# Designing an antibody Fv against a glyoxalase-like domain protein

The target is a glyoxalase-like domain protein from Planctomycetaceae.

Target sequence: MRIEHFAIYAEDTIELADWYCEKFGLKVVFRNEQQPPVFFVADESGMSIEIIGRPPRAQPIDFGDVFHFAFIVDDFDATVAELTAKGVPFEDEIQFADGAVRICYFADPAGNRGQVVYRSQPL

Starting Fv, numbered sequentially along each chain: VH: QVELVQSGAEVKKPGESLKISCKGSGYGFHFYWLGWVRQAPGKGLEWMGIIWPIISLTRYSPSFQGQVTISADKSISTAYLQWSSLKASDTAMYYCARMGGGGSSSVLDYWGQGTLVTVSS VL: DIALTQPASVSGSPGQSITISCTGTSSDPGYKLVFSWYQQHPGKAPKLMIYEDSKRPSGVSNRFSGSKSGNTASLTISGLQAEDEADYYCSSFRVKKVAFVFGGGTKLTVL

Modelled complex:
């Protein structure tokens, strides 16, 4: 048993899928003919992010209570700089264990929360 | 087509509050940072700050941190620049501009028409 | 941090080529600057003319070209025309601050 995918939500799934492909270099591996369409986007690792249509929310998104996902990276400073130059909106860096774990959270255009993470010791 | 339409010119007295607006259309408003630029009469362009509208994440120039508030209402695709107490030195043209459009680089690709703010006693 | 220096003014005659320079300095001396250029006519909003040092947006005349050597950018206008008379600003992006920096601007006069 392995984790195959998780899902995130958007009002406009086409625009959000395009954003992840442009900013993070993901590839569309599946699209259906729903309105709005469902996408699966993936990197080389084999795990997918499913992007599902959602109507507008009546309540604001509370990031303190929101699920997040993470991209693990080898070069934290270079990756955050590159993504920031592409317009990815990072919050301030958080460190643990004297820099053995380094994190920047970001918010995608649909309000989903992600992060870029560096670990000196892989999980 | 991408368009940024700003609120009209303002004539104010020192100490008054003011909130000016910038409405985006023709693009996914919350897919782009939106920034503010000041131009004092006869002077150059001056960076004020920027907002990511979906979560109202802001980054201010040090010169403007604590001097203005940048905000957005994503439901109406509108960003705001606000003063709690205007000074005569706030007399300037104020532009909103969208960040993006440059592939892997950051640029201000579309600009609003500007809002002239005049503060005089 | 980042500072951009431009000449206050340049002038040229119709049909000539002119070049506006922009020299960038950074508190990090190894930092490689990426430049953009904006044109501003009196009373109008700035317009993006050059991005990523040398690329033109759609709708910008090929008479406008950009180049860079080290941290000095150049905007060249060939076949100078009366409507090119404007203020020109170089700009760069401070990645860590999510902030733009502008040069002081150069007034181009077409004589």
């Amino acid at each position: 048993m392995r984790i195959e995918h998780f899902a995130i939500y958007a009002e406009d799934t086409i625009e959000l899928a395009d954003w992840y492909c442009e900013k993070f270099g993901l590839k569309v591996v599946f699209r259906n003919e729903q309105q709005p369409p469902v996408f699966f986007v993936a990197d080389e690792s084999g795990m997918s992010i499913e992007i599902i249509g959602r109507p507008p929310r009546a309540q604001p998104i509370d990031f303190g209570d929101v699920f997040h996902f993470a991209f693990i990276v080898d070069d934290f400073d270079a990756t955050v700089a590159e993504l920031t130059a592409k317009g990815v909106p990072f919050e301030d860096e958080i460190q643990f264990a004297d820099g053995a774990v380094r994190i920047c959270y970001f918010a995608d255009p649909a309000g989903n929360r992600g992060q870029v993470v560096y670990r000196s010791q892989p999980l | 087509q991408v368009e940024l339409v700003q609120s009209g010119a303002e004539v104010k007295k020192p100490g008054e509050s003011l909130k000016i607006s910038c409405k985006g259309s023709g693009y996914g408003f919350h897919f782009y940072w939106l920034g503010w630029v000041r131009q004092a009469p006869g002077k150059g362009l001056e960076w004020m700050g920027i907002i990511w509208p979906i979560i109202s994440l802001t980054r201010y120039s040090p010169s403007f941190q604590g001097q203005v508030t940048i905000s957005a209402d994503k439901s109406i695709s509108t960003a705001y620049l606000q003063w709690s107490s205007l000074k005569a030195s706030d007399t300037a043209m104020y532009y909103c501009a969208r960040m993006g459009g440059g592939g892997s680089s950051s640029v201000l690709d579309y600009w609003g028409q500007g809002t002239l703010v005049t503060v005089s006693s | 941090d980042i500072a951009l220096t431009q000449p206050a003014s340049v002038s040229g005659s119709p049909g000539q080529s002119i070049t506006i320079s922009c020299t960038g300095t950074s508190s990090d001396p190894g930092y490689k600057l990426v430049f953009s250029w904006y044109q501003q006519h009196p009373g109008k909003a700035p317009k993006l003319m050059i991005y990523e040092d040398s690329k033109r947006p759609s709708g910008v005349s090929n008479r406008f070209s950009g180049s860079k050597s080290g941290n000095t950018a150049s905007l060249t206008i060939s076949g100078l025309q009366a409507e090119d008379e404007a203020d020109y600003y170089c700009s760069s992006f401070r990645v860590k601050k999510v902030a733009f920096v502008f040069g002081g601007g150069t007034k181009l006069t077409v004589l």

All structures and binding effects here come from computer prediction, not from laboratory measurement.

1. What does replacing W with I at VH position 33 do to binding? Prediction: Binding becomes much weaker. In the starting design, this CDR-H1 tryptophan rests against target G87 and P89 and hydrogen bonds to the G87 backbone. The mutant cannot be placed reliably on the target. Isoleucine has neither a broad ring nor a side-chain hydrogen bond donor, and either loss could matter. The starting design remains the current lead.

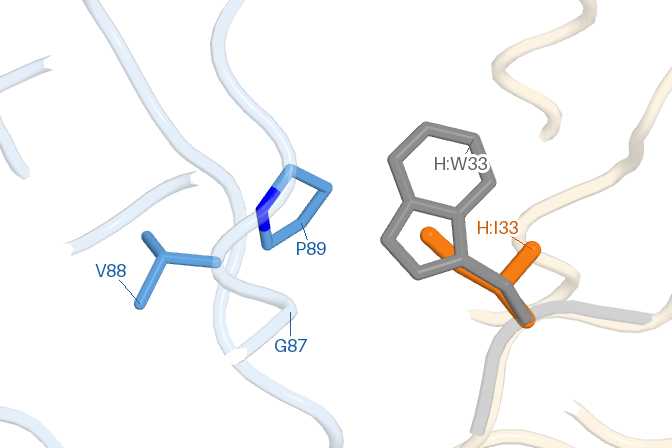
W to I at VH position 33, overlaid on the earlier pose near target G87, V88 and P89, with the old side chain gray, the new one orange and target residues blue. Each close-up shows one of several predicted models, with close polar atoms joined by dashes; the discussion ignores those that don't recur across predictions.

2. In which direction does H to N at VH position 30 shift affinity? Prediction: Upward; affinity likely rises. In this CDR-H1 position, both histidine and asparagine only graze target P109. Asparagine is smaller and still polar, but the contacts do not explain the gain. This mutant becomes the current lead.

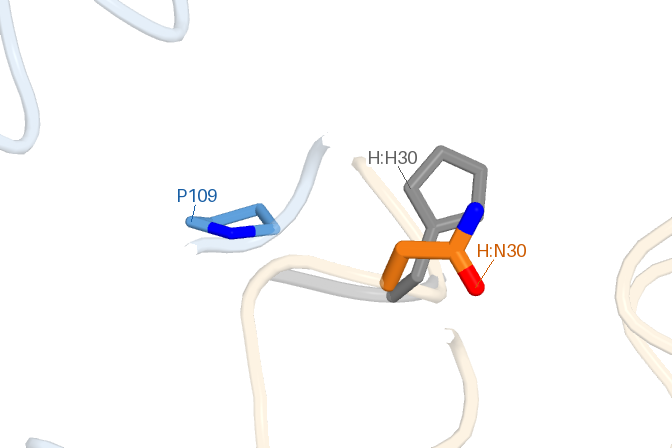
H to N at VH position 30, beside target P109.

3. Is binding lower or higher after F to Q at VH position 31? Prediction: Much lower. The CDR-H1 phenylalanine lies against target helix residues E15, L16 and W19, as well as loop residue P109. Glutamine keeps E15 and P109 but loses the hydrophobic L16 and W19. Its polar amide is probably a poor match for this largely greasy patch, and VH F31 stays.

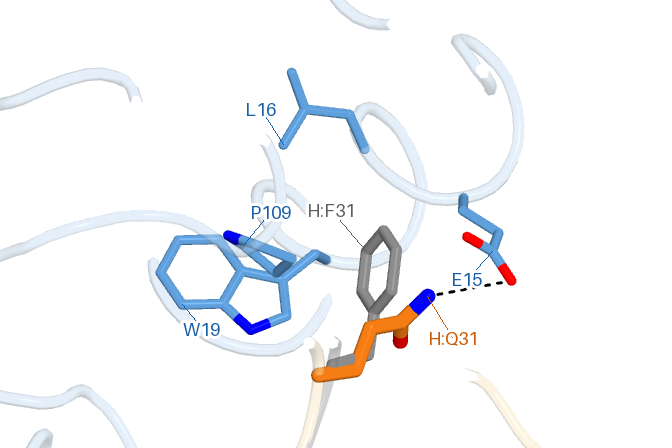
F to Q at VH position 31, with target E15, L16, W19 and P109.

4. Is W to Y at VH position 52 an upgrade over the current lead? Prediction: No, it's a large downgrade. This CDR-H2 tryptophan touches target W19, P89 and P109 and hydrogen bonds to the backbone of A107. With tyrosine, no dependable binding arrangement emerges. Aromatic character alone seems insufficient, perhaps because tyrosine has a smaller ring and holds its donor in a different place.

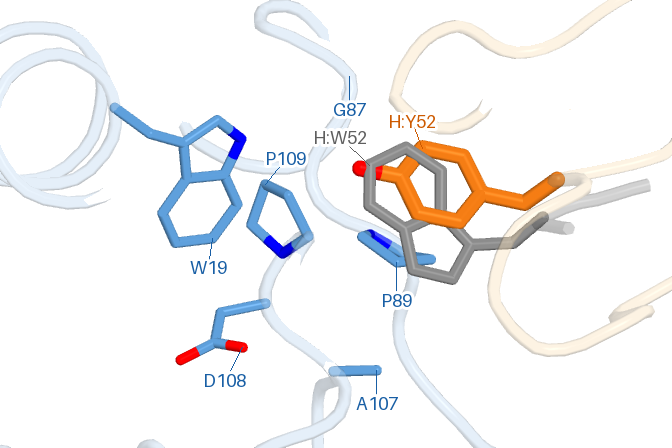
W to Y at VH position 52, among target residues including W19, P89, A107 and P109.

5. Could F to V at VH position 31 cost the binder some of its grip? Prediction: No, the grip stays about as before. Valine keeps target E15 and P109 and gives up L16 and W19, just as glutamine does. Their different outcomes suggest that being nonpolar matters more here than reaching across the whole patch. With no clear gain, the current lead keeps VH F31.

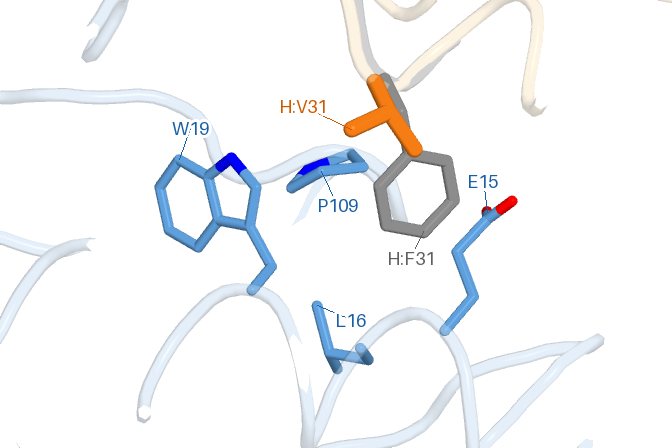
F to V at VH position 31, with target E15, L16, W19 and P109.

6. Say we change G to L at VH position 103: gain, loss, or no real change in binding? Prediction: A large loss. The CDR-H3 glycine makes only glancing contact with target K86, and the mutant's position on the target is uncertain. A branched side chain may crowd the site or alter the loop, though no contact confirms this. Glycine stays.

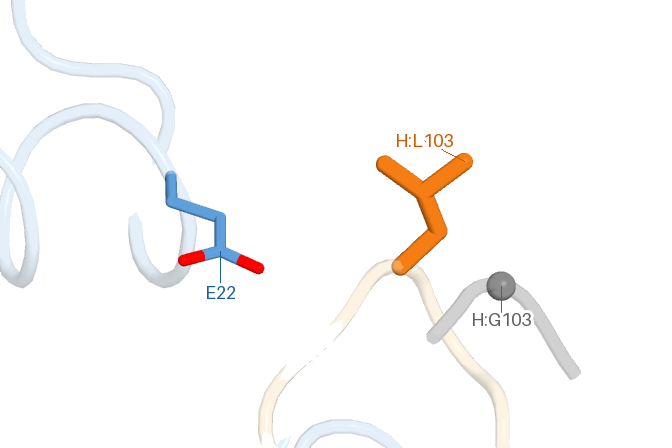
G to L at VH position 103, overlaid on the earlier pose near target E22.

7. What consequence does W to A at VH position 52 have for binding? Prediction: Binding becomes far weaker. Alanine's methyl group is unlikely to span target W19, P89 and P109 as tryptophan does, and it cannot donate a hydrogen bond to A107. No convincing complex is modelled, which fits the idea that the large ring anchors the interface.

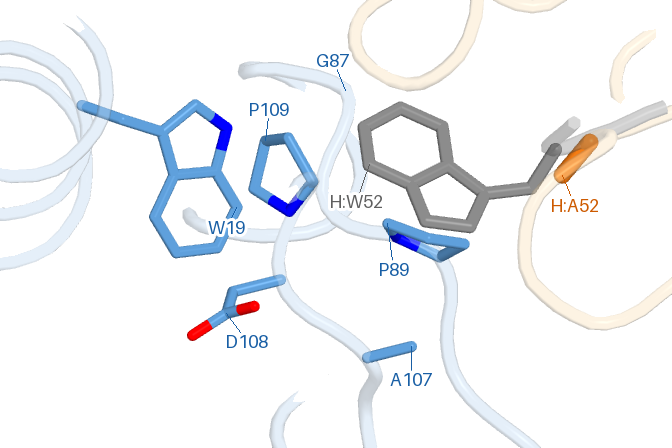
W to A at VH position 52, among target residues including W19, P89, A107 and P109.

8. Which way does L to T at VH position 57 move affinity? Prediction: Downward; affinity likely drops sharply. This CDR-H2 leucine leans on target P89, the loop proline that VH W33 and W52 also touch. The mutant has no trustworthy pose. Threonine is shorter and more polar, so it may leave the hydrophobic cover around that proline incomplete. Leucine is retained.

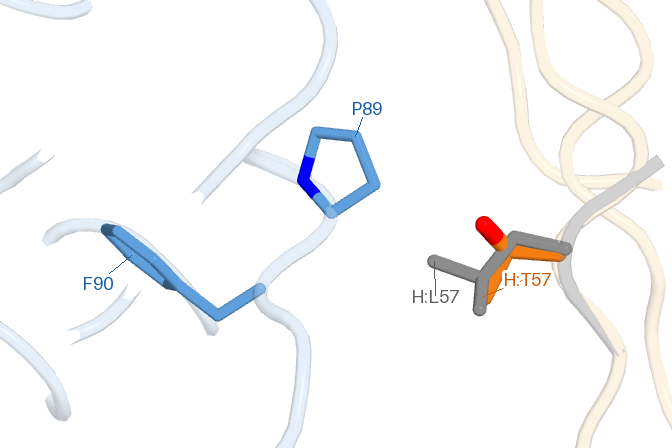
L to T at VH position 57, overlaid on the earlier pose near target P89 and F90.

9. Is binding lower or higher after G to M at VH position 103? Prediction: Neither; essentially the same. Methionine brushes target E82 and A85 as well as K86, which glycine already skims. Nearby, VH G102 gains a backbone-to-backbone hydrogen bond with target A85, while VH S106 loses its bond to that residue's backbone, so the changes may cancel. Glycine thus appears dispensable, and flexible, unbranched methionine may find room where leucine cannot. The current lead is unchanged.

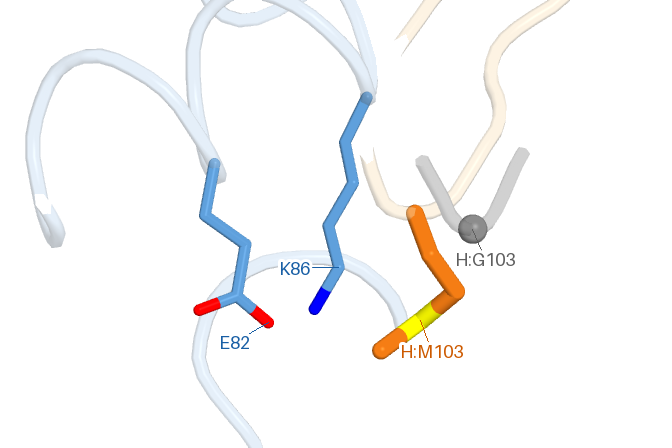
G to M at VH position 103, with target E82 and K86.

10. Does N to D at VH position 30 upgrade the current lead? Prediction: No, it's a steep downgrade. Aspartate grazes target P109 just as asparagine does, so the contacts offer no explanation. Because the two are similar in shape, charge is the likely suspect: a carboxylate may be costly to shield from water, or be repelled by target E15 next to this loop. VH N30 stays.

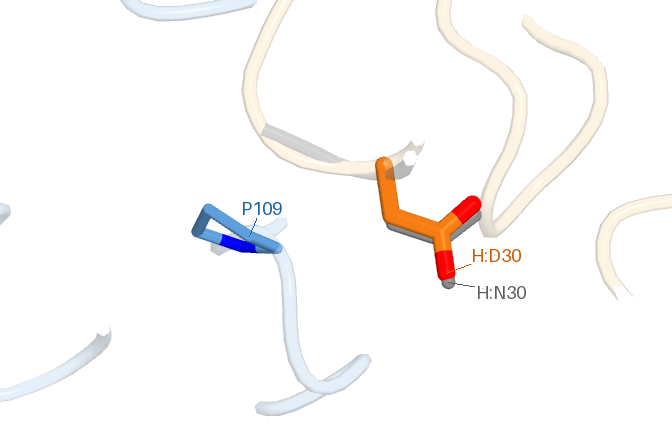
N to D at VH position 30, beside target P109.

11. Could W to I at VH position 52 cost the binder some of its hold? Prediction: Yes, the hold loosens greatly. Isoleucine is hydrophobic, but it lacks the flat ring that meets target W19, P89 and P109 and has no side-chain donor for A107. As with tyrosine and alanine, the mutant cannot be positioned with confidence. The site appears to need tryptophan's particular mix of size, shape and hydrogen bonding.

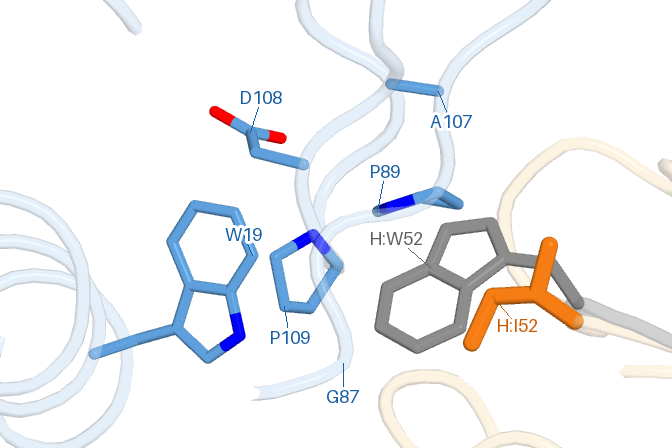
W to I at VH position 52, overlaid on the earlier pose near target W19, P89, A107 and P109.

12. Suppose we swap I to L at VH position 54: does binding gain, lose or hold steady? Prediction: It loses heavily. In the current lead, this CDR-H2 isoleucine sits against target A110 and G111, whereas the mutant yields no reliable complex. The two side chains are equal in size and similarly greasy, which points to shape. Isoleucine branches at the beta carbon, next to the backbone, and leucine one carbon farther out. The replacement is dropped.

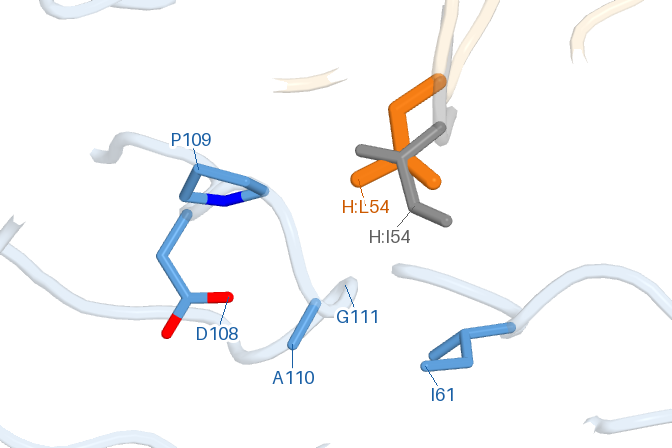
I to L at VH position 54, with target I61, D108, P109, A110 and G111.

13. What does G to K at VH position 28 mean for binding? Prediction: Binding becomes stronger. Glycine at this CDR-H1 position scarcely reaches target E15. Lysine lies along E15 and forms a salt bridge with target loop residue D12. A long, positively charged side chain suits this acidic pair, which plausibly explains the gain. The mutant becomes the current lead, carrying VH K28 and N30.

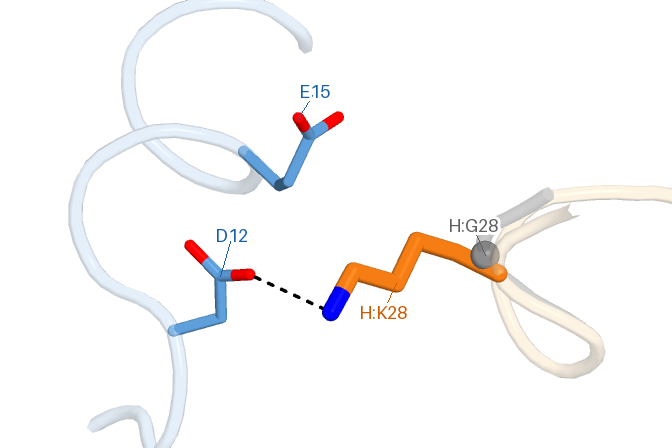
G to K at VH position 28, with target D12 and E15.

14. In which direction does I to H at VH position 54 push affinity? Prediction: Downward; affinity likely falls a long way. In the current lead, isoleucine contacts target P109, A110 and G111. With histidine, the binding mode is left unresolved. A rigid, polar ring probably fits poorly against these small, nonpolar residues, and the replacement is not kept.

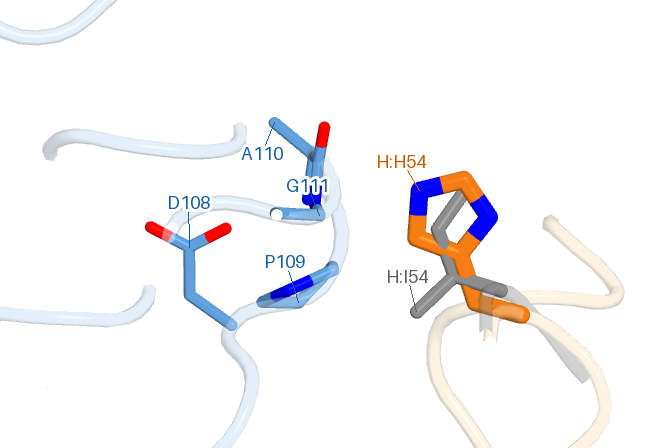
I to H at VH position 54, with target D108, P109, A110 and G111.

15. Does binding end up lower or higher after I to V at VH position 54? Prediction: Higher. Valine still touches target P109 but lets go of A110 and G111, so added contact cannot explain the gain. It keeps isoleucine's beta branch with one carbon fewer. Taken with leucine and histidine, this suggests a tight space that favors a compact, beta-branched residue. VH V54 joins the current lead.

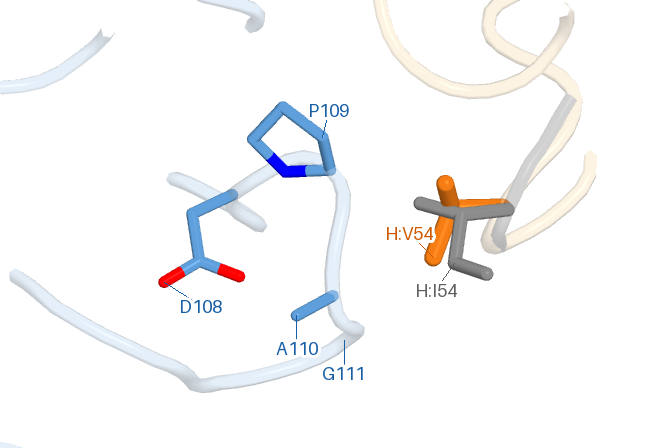
I to V at VH position 54, with target D108, P109, A110 and G111.

16. Is S to T at VH position 105 an upgrade for binding? Prediction: No, it's a sideways move. Both residues make only faint contact with target helix residue A85 from CDR-H3. Threonine preserves the hydroxyl, and its extra methyl group apparently finds little to do. Serine stays.

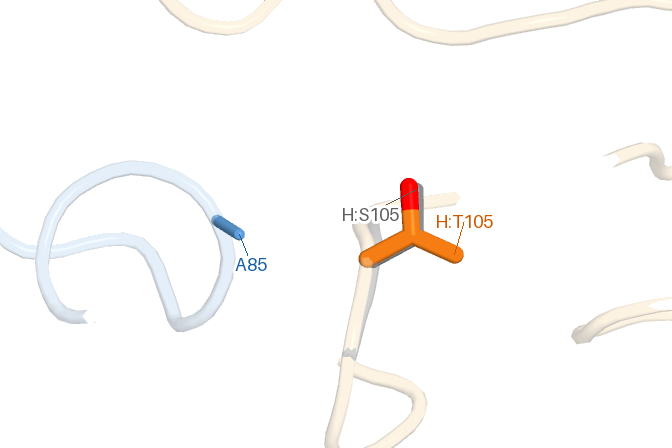
S to T at VH position 105, beside target A85.

The best design overall is mutant 15, which is predicted to bind far better than the start. It carries three VH replacements: G to K at position 28, H to N at position 30 and I to V at position 54.

Final sequence: VH: QVELVQSGAEVKKPGESLKISCKGSGYKFNFYWLGWVRQAPGKGLEWMGIIWPVISLTRYSPSFQGQVTISADKSISTAYLQWSSLKASDTAMYYCARMGGGGSSSVLDYWGQGTLVTVSS VL: DIALTQPASVSGSPGQSITISCTGTSSDPGYKLVFSWYQQHPGKAPKLMIYEDSKRPSGVSNRFSGSKSGNTASLTISGLQAEDEADYYCSSFRVKKVAFVFGGGTKLTVL

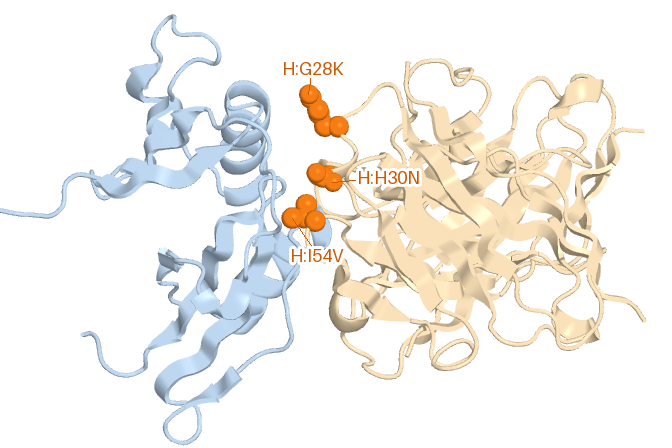
The whole final complex, with the target pale blue, the binder pale orange and the side chains that differ from the start shown as orange spheres.

Against this target, the predictions favor a binder that surrounds the loop prolines P89 and P109 with hydrophobic side chains and hydrogen bonds to the nearby backbone. Tryptophans at VH 33 and 52 do both jobs, supported by leucine at VH 57. VH 31 does best with a nonpolar residue, either phenylalanine or valine, and VH 54 with compact valine. Toward target D12 and E15, the preference is for positive lysine at VH 28 and neutral asparagine at VH 30.

Other contacts in the final model go untested by replacement. VH I55 meets target F63 and A107, and VH R59 bonds to the target's F90 backbone and pairs with D92. VH S106 hydrogen bonds to target A85, while VL V95 rests on target A81 and T84.

The predictions argue against replacing either tryptophan, putting a polar residue at VH 31 or 57, or placing aspartate at VH 30. They also disfavor leucine or histidine at VH 54 and leucine at VH 103. Methionine at VH 103 and threonine at VH 105 are tolerated, but bring no expected gain in binding.